The target was a glutaredoxin domain-containing protein from a sponge (Porifera), and the sequence used may represent just one domain of it. The site was a patch where short strands lie between helices, with nonpolar side chains bordered by lysines and acidic residues. The binder was a 122-residue nanobody. All structures and binding effects described here were predicted by computer, and none was measured in a laboratory.

Target sequence: MAAKELVDKILKENKVAVFSKSYCPYCKMAKASLNETGVKYYLMEMEDRPDCDAIQNYLAQLTGGRTVPRVFIGGVCIGGGSETQEMQRSGELVAKLKEVGAL

Starting nanobody: QVQLQESGGGLVQAGDSLRLSCTTSGSSISDYYVGWFRQAPGEEREFGASISFIGLINYADSVKGRFTISRDNAKNTVYLQMNSLKAEDTAVYYCAAVHKFRLRRSRWYDYWGQGTQVTVSS

A model of the two together, with the target as the first chain:
Amino acid sequence: MAAKELVDKILKENKVAVFSKSYCPYCKMAKASLNETGVKYYLMEMEDRPDCDAIQNYLAQLTGGRTVPRVFIGGVCIGGGSETQEMQRSGELVAKLKEVGAL
Amino acid sequence: QVQLQESGGGLVQAGDSLRLSCTTSGSSISDYYVGWFRQAPGEEREFGASISFIGLINYADSVKGRFTISRDNAKNTVYLQMNSLKAEDTAVYYCAAVHKFRLRRSRWYDYWGQGTQVTVSS
């Protein structure tokens, strides 16, 4: 499955999705912030995938950034680890998770 | 830039149906996450329903099962079909949109329509 088709399917099927590399501190930050809410989310740890570069290239096209993590709520990219943490600290993360029906 | 225009509001009786339209100009609606909100006098604006550019749909509990959101990208329009209307549904209804490439903004929705009045009499 081509990277575009795979990512689009994941975003269509999942109200919350995280594209991540397991060793990345910002990816750990995003996951920690989401975990504090109790939300269930789709997680792809990409570092060992044969199609990792293709997925990151498509994510760059889609979001304007190639870095990990890429965090999606309701199909809209909210950014990476810092943006996710800021939204958690402000209470906006829980509010948006409820709005899209993930909580 | 996109401009949003709501239409289809009016006065109806409880139990009736009504369909609202949110039509875009200046840009195609196909790349937008679109939400419907409502605001009754003296109350805060309330989320009703949303549809993503890839078809993910969500509803507030207060309207689930009665309202249906849909999109017709060829007509640059998102619809809100409202069935089994109640007096509590009386409000100004707004559509709002955000482009799929939204990053690092303080608010979720960048574009708002002017609103259309829906009044449900008992």

Numbering runs sequentially along each chain, not by an antibody scheme. Every change was made in the nanobody, and each variant was built on and compared with the current lead, initially the starting design.

## Variant 1: position 108

The first change was W to D at position 108, in CDR3, where the tryptophan lay against target I73, V76, I78 and K96. Computed binding went down, and the variant could not be placed reliably on the target. A small, charged aspartate was probably a poor substitute for a broad ring on this mostly nonpolar surface.

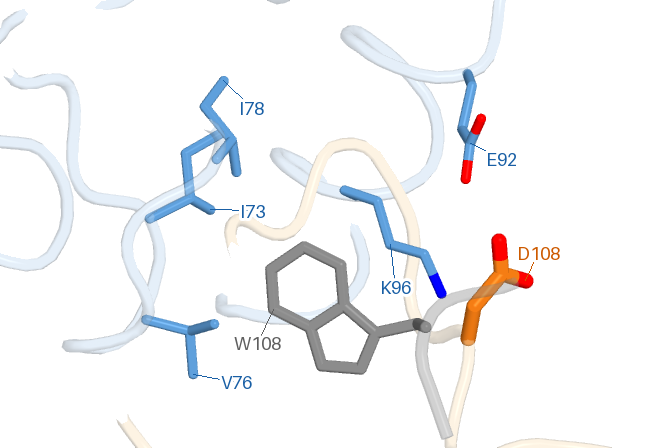
W to D at position 108, overlaid on the earlier pose near target I73, V76, I78, E92 and K96, with the old side chain gray, the new one orange and target residues blue. Only one of the repeated predictions is pictured each time, with dashes for its possible hydrogen bonds; some don't hold up in repeat predictions, and the text doesn't count them.

## Variant 2: positions 100 and 103

Two CDR3 changes came together, K to V at position 100 and L to P at position 103. The lysine grazed target L62, and the leucine had no consistent contact. Computed binding went up, making this the current lead.

The new valine formed a backbone-to-backbone hydrogen bond with target C77, the proline brushed target C77 and I78, and binder L56 left target G74. Valine favors an extended backbone and proline stiffens a loop, so either could have helped align CDR3 with the target strand.

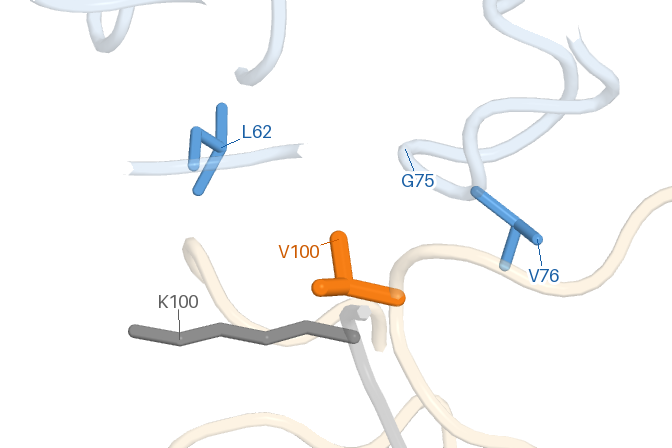
K to V at position 100, with target L62, G75 and V76.

## Variant 3: positions 58 and 108

Here N to S at position 58 was paired with W to L at position 108. The CDR2 asparagine hydrogen-bonded to the backbone of target E99 and touched target V100, while the tryptophan covered target I73, V76, I78 and K96. Computed binding fell sharply, and no dependable pose emerged. Serine may have been too short for the hydrogen bond, or leucine too small for the patch.

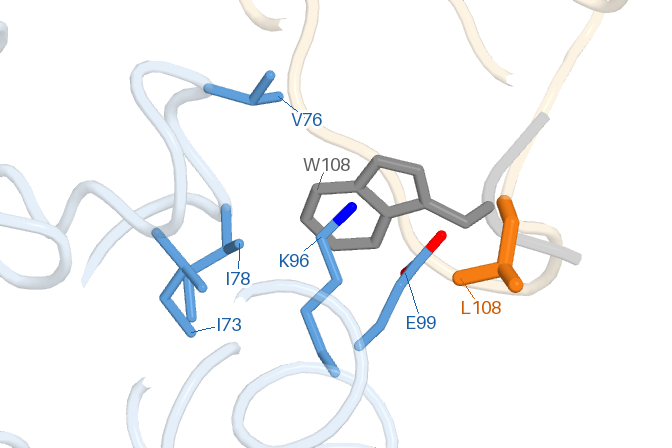
W to L at position 108, with target I73, V76, I78, K96 and E99.

## Variant 4: position 109

Y to W at position 109 replaced a CDR3 tyrosine that only skimmed target E99. The change was expected to hurt badly, and the binder's placement became uncertain. So light a contact hardly explained this, though the larger ring may have disturbed the loop.

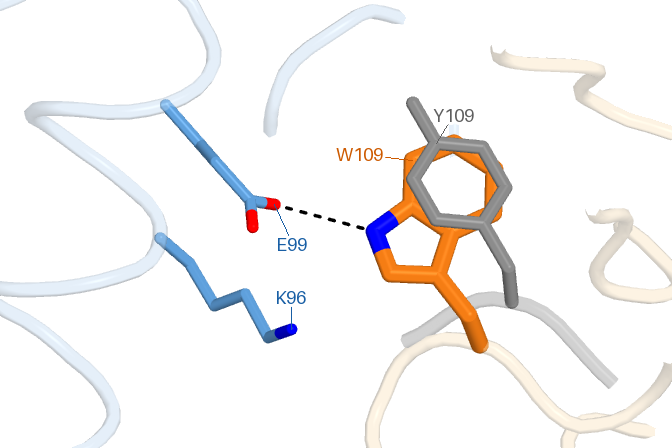
Y to W at position 109, with target K96 and E99.

## Variant 5: positions 55 and 56

In CDR2, G to S at position 55 accompanied L to V at position 56. The glycine had no regular partner, whereas the leucine rested against target K12 and K15. Computed binding dropped steeply, with no trustworthy pose. The shorter valine may have failed to reach the nonpolar stems of those lysines, although the serine's part was not separated.

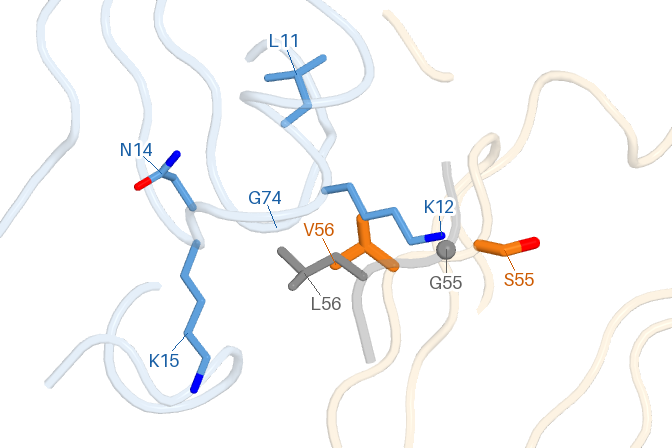
L to V at position 56 and G to S at position 55, with target L11, K12, N14, K15 and G74.

## Variant 6: positions 54 and 58

This variant combined I to W at position 54 with N to L at position 58. The isoleucine met target D8, L11 and K12, and the asparagine engaged the target's E99 backbone and V100. A large fall in computed binding followed, again without a reliable pose. Tryptophan may have crowded the helix, and leucine's side chain could not supply the asparagine's hydrogen bond.

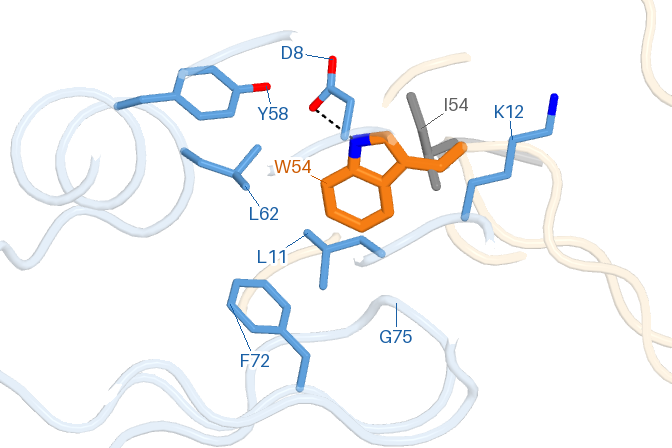
I to W at position 54, with target residues including D8, L11, K12 and L62.

## Variant 7: positions 53 and 106

Next came F to H at position 53 and S to G at position 106. The phenylalanine touched target L11, L62 and G75, and the serine just reached target E92. The pair was expected to help and became the current lead.

The histidine kept only target G75, the glycine had no steady partner, and binder I54 lost target D8. In CDR3, however, binder V100 gained target V76, F101 gained target F72, and R102 hydrogen-bonded to the backbone of target Q61. A smaller ring or a more flexible backbone may have let that loop settle closer.

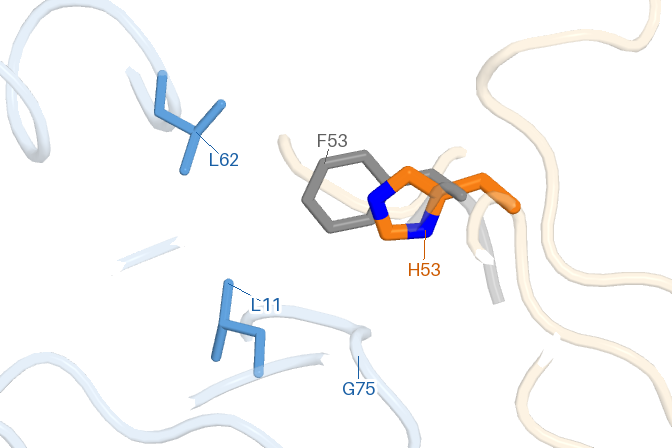
F to H at position 53, with target L11, L62 and G75.

## Variant 8: position 54

I to V at position 54 trimmed a side chain lying against target L11 and K12. Computed binding went up, and the change was carried forward. The valine kept only target K12, but binder N58 reached target G101 and binder V100 reached target G75. Removing a little bulk plausibly improved the fit elsewhere.

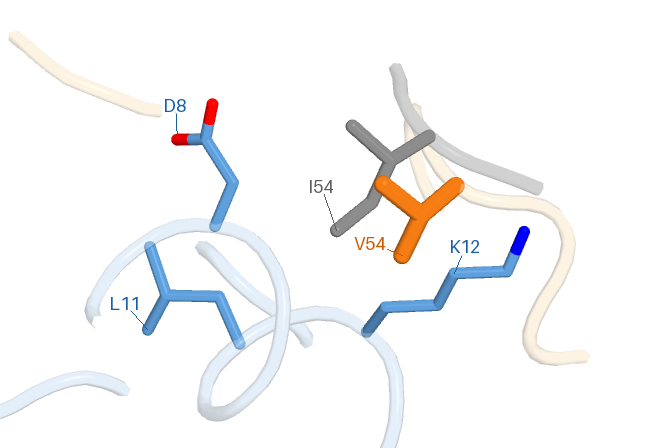
I to V at position 54, with target D8, L11 and K12.

## Variant 9: positions 101 and 103

F to I at position 101 was tried with P to R at position 103. The phenylalanine sat among target L62, T63 and F72, and the proline against target V76. Together they were expected to hurt severely.

The isoleucine retained only target L62. The arginine touched target I78 and formed a salt bridge with target E92, but binder N58 lost target E99 and a hydrogen bond to the target's K98 backbone. The new charge pair apparently could not repay the loss of the aromatic ring, the proline's rigidity, or both.

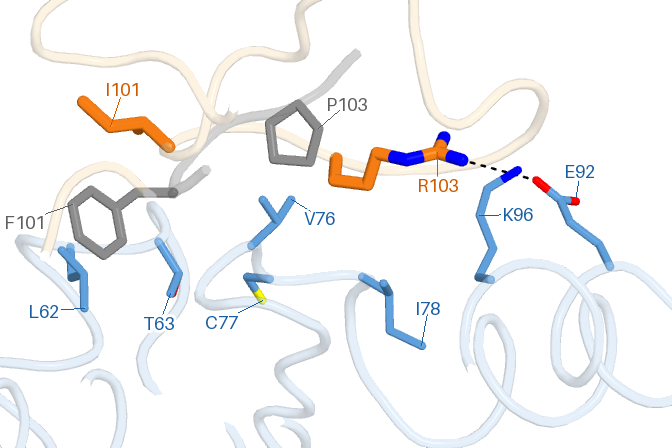
F to I at position 101 and P to R at position 103, with target residues including L62, T63, V76, I78 and E92.

## Variant 10: positions 55 and 107

G to E at position 55 and R to E at position 107 altered residues with no lasting target contact. Computed binding went down. The pose shifted, with binder E55 grazing target K12, V54 gaining target D8 and L11, and N58 losing its hold on target K98, E99 and G101. Binder E107 found no partner, but the added negative charge may have been unwelcome near the site's glutamates.

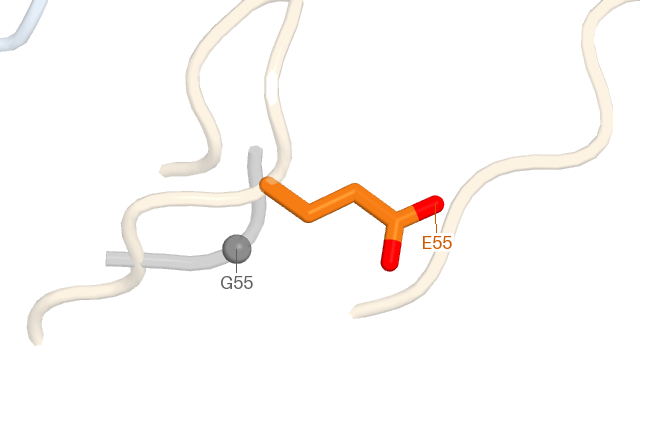
G to E at position 55, with no target residue close enough to draw.

## Variant 11: positions 31 and 55

D to N at position 31, in CDR1, was combined with G to E at position 55. Neither original residue held steady contact with the target. These changes were expected to hurt. The replacements found no stable partners either, so the contacts offered no explanation.

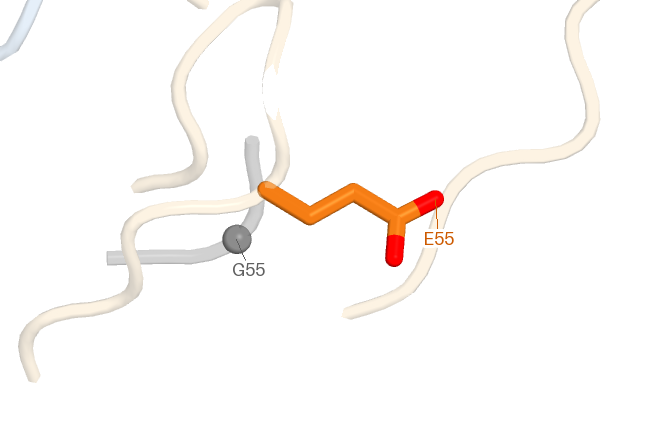
G to E at position 55, with no target residue within drawing range.

## Variant 12: positions 54 and 101

The changes were V to E at position 54, which touched target K12, and F to Y at position 101, which touched target L62, T63 and F72. Computed binding declined. Both replacements kept those neighbors, but the glutamate sat near the like charge of target D8. Repulsion was a plausible cause, as was a hydroxyl entering a largely nonpolar niche.

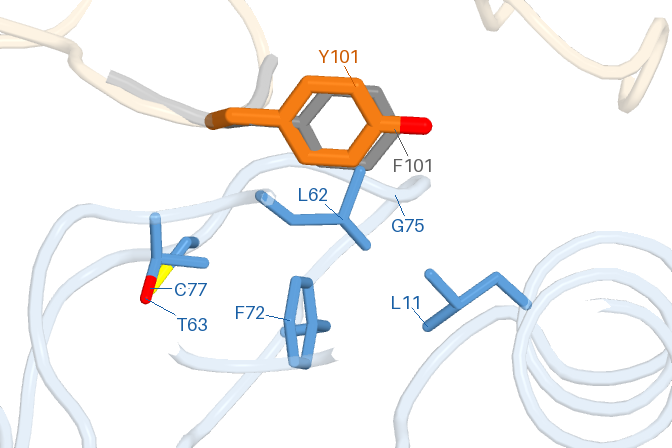
F to Y at position 101, with target residues including L62, T63 and F72.

## Variant 13: positions 54 and 109

V to G at position 54 came with Y to E at position 109. The valine leaned on target K12, and the tyrosine now lay against target E99 and hydrogen-bonded to it. Computed binding went down heavily, leaving the pose unresolved. Glycine removed a contacting side chain and glutamate put an acid where the tyrosine had met another, so either could have been responsible.

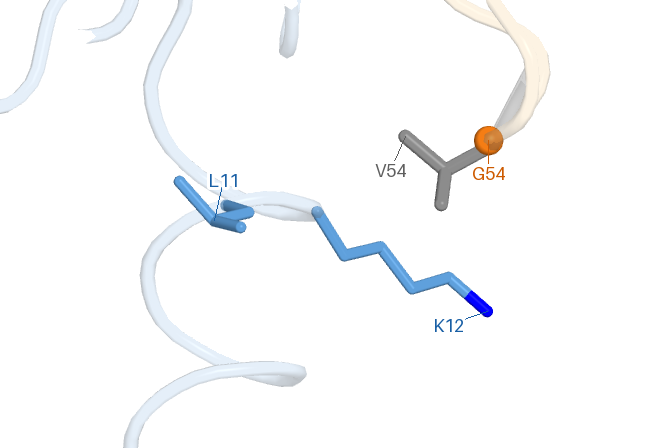
V to G at position 54, overlaid on the earlier pose, with target L11 and K12.

## Variant 14: positions 98 and 101

This variant carried V to L at position 98 and F to Y at position 101. The valine brushed target V76, and the phenylalanine contacted target L62, T63 and F72. The combination was expected to hurt greatly. The leucine pressed more fully on target V76, but the tyrosine lost target T63, binder V100 lost target G75, and binder N58 lost target E99. Extra bulk at either position may have wedged the surfaces apart.

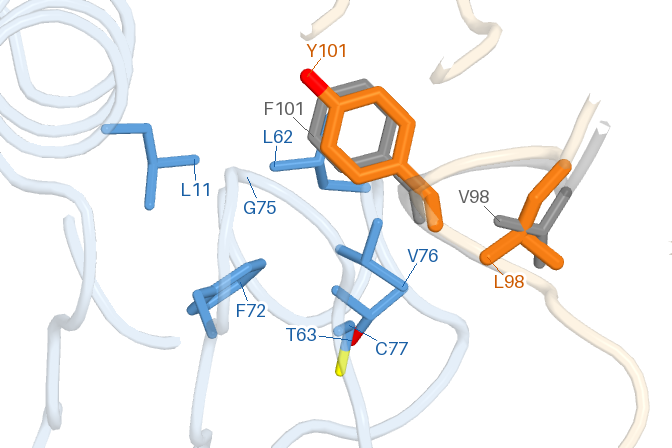
F to Y at position 101 and V to L at position 98, with target residues including L62, T63, F72 and V76.

## Variant 15: position 55

G to E at position 55, where the glycine had no fixed partner, was now tested alone. Computed binding stayed about level, and the current lead was kept. The glutamate made no steady contact. This suggested that the losses in variants 10 and 11 involved the changes at positions 107 and 31, alone or in combination with it.

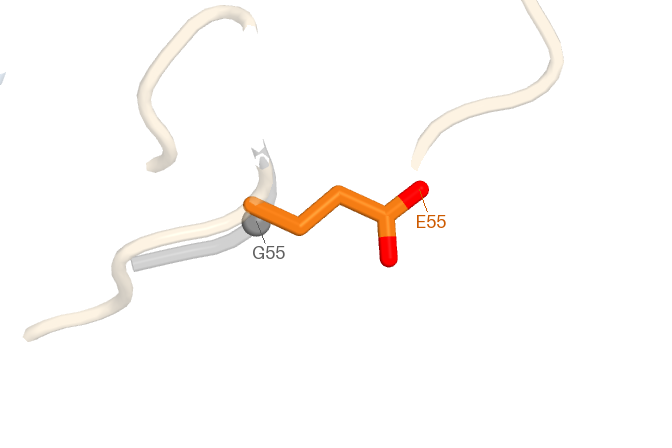
G to E at position 55, with no target residue near enough to show.

## Variant 16: position 100

V to Y at position 100 replaced a valine that nestled against target G75 and V76 and paired its backbone with target C77. Computed binding plunged. The backbone bond survived, but the tyrosine lay against target L62 instead. Binder F101 lost target L62 and F72, and R102 lost its bond to target Q61. The large ring had probably displaced its neighbors.

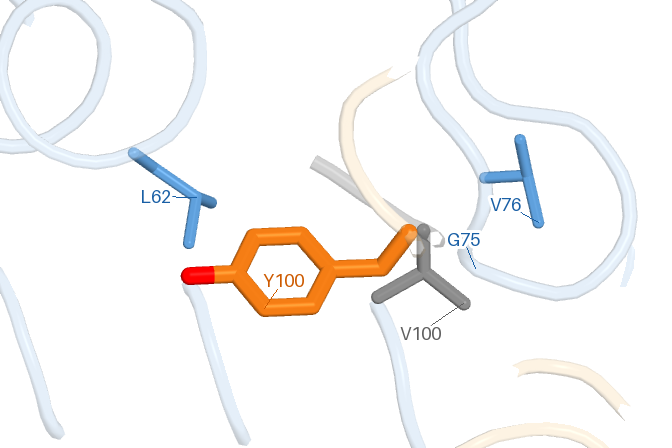
V to Y at position 100, with target L62, G75 and V76.

## Variant 17: positions 101 and 103

F to I at position 101 was joined by P to M at position 103. The old residues met target L62, T63 and F72, and target V76, respectively. The pair was expected to hurt considerably.

The isoleucine lost target F72, and the methionine touched target G79 instead of V76. Binder R105 gained a salt bridge to target E92, while N58 let go of target K98, E99 and G101. As in variant 9, the ring and the proline were removed together, so either loss may have unseated the binder.

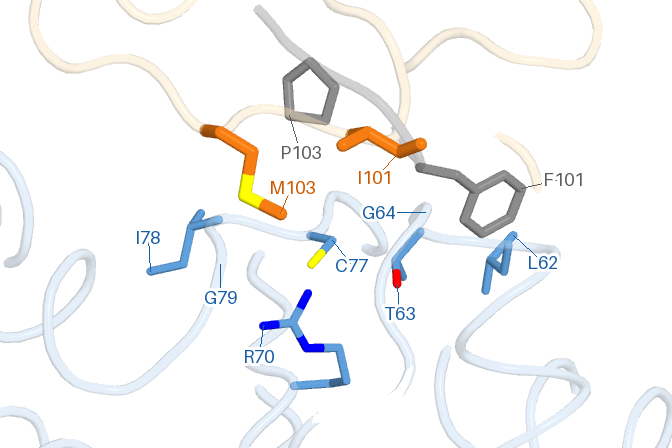
F to I at position 101 and P to M at position 103, with target residues including L62, T63, C77, I78 and G79.

## Variant 18: position 30

S to D at position 30 altered a CDR1 residue with no persistent target contact. The change was expected neither to help nor to hurt appreciably. The aspartate also stayed clear of the target, which likely explained the tolerance.

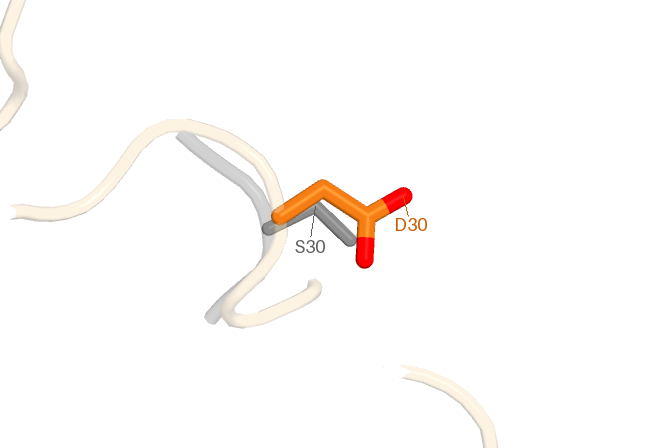
S to D at position 30, with no target residue close enough to draw.

## Variant 19: positions 33 and 99

Y to A at position 33 was made alongside H to G at position 99. The CDR1 tyrosine lay across target G74, V76 and V100, and the CDR3 histidine grazed target V76. Computed binding went up, and this became the current lead.

Both small residues only brushed target V76, and the pose shifted. Binder V54 gained target D8 and L11, and L56 regained target G74. Binder F47 left target E99, H53 left target G75, and N58 lost its bond to target K98. Clearing bulk may have allowed a better seating, though neither change was tested alone.

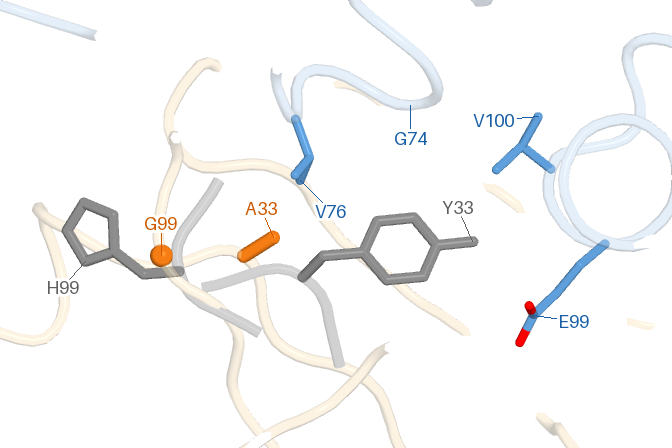
Y to A at position 33 and H to G at position 99, with target G74, V76, E99 and V100.

## The resulting design

Variant 19 was the best overall, with a confidently modelled interface and computed binding far above the start. It carried A33, H53, V54, G99, V100, P103 and G106.

Final nanobody: QVQLQESGGGLVQAGDSLRLSCTTSGSSISDYAVGWFRQAPGEEREFGASISHVGLINYADSVKGRFTISRDNAKNTVYLQMNSLKAEDTAVYYCAAVGVFRPRRGRWYDYWGQGTQVTVSS

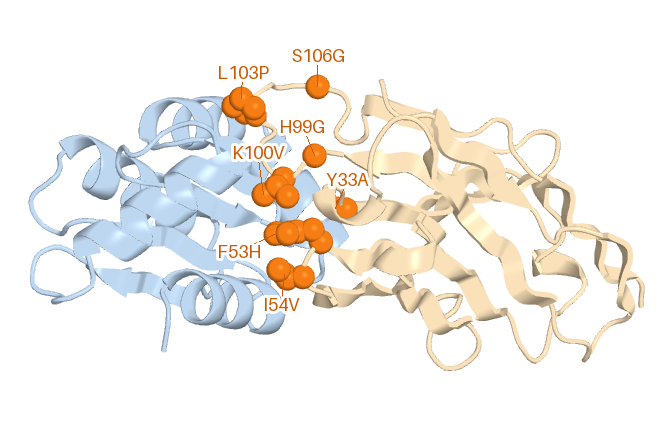
The final complex, with the target pale blue, the binder pale orange and side chains differing from the start as orange spheres.

## What the predictions favored for this target

The predictions favored a CDR3 running along the target strand, with binder V100 and R102 both hydrogen-bonded backbone to backbone with target C77. Position 100 suited compact valine far better than tyrosine. Phenylalanine at 101, finally against target T63 and C77, and proline at 103 were preferred, though each was changed only alongside another residue. The broad W108 covered target V76, I78 and K96, and position 109 favored tyrosine over tryptophan. At the rim, binder R105 paired with target E92.

In CDR2, the favored arrangement had a small nonpolar valine at 54 against target D8, L11 and K12, leucine at 56 along target K12 and K15, and asparagine at 58 bonding to the target's E99 backbone. Small residues at 33 and 99 were favored as a pair, and positions 30 and 55 each tolerated an acid.

The predictions argued against a small acid in place of W108 and extra bulk at 100 or 109. Less directly, they disfavored acids facing target D8 or E99, and gaining a salt bridge at the cost of the central nonpolar fit.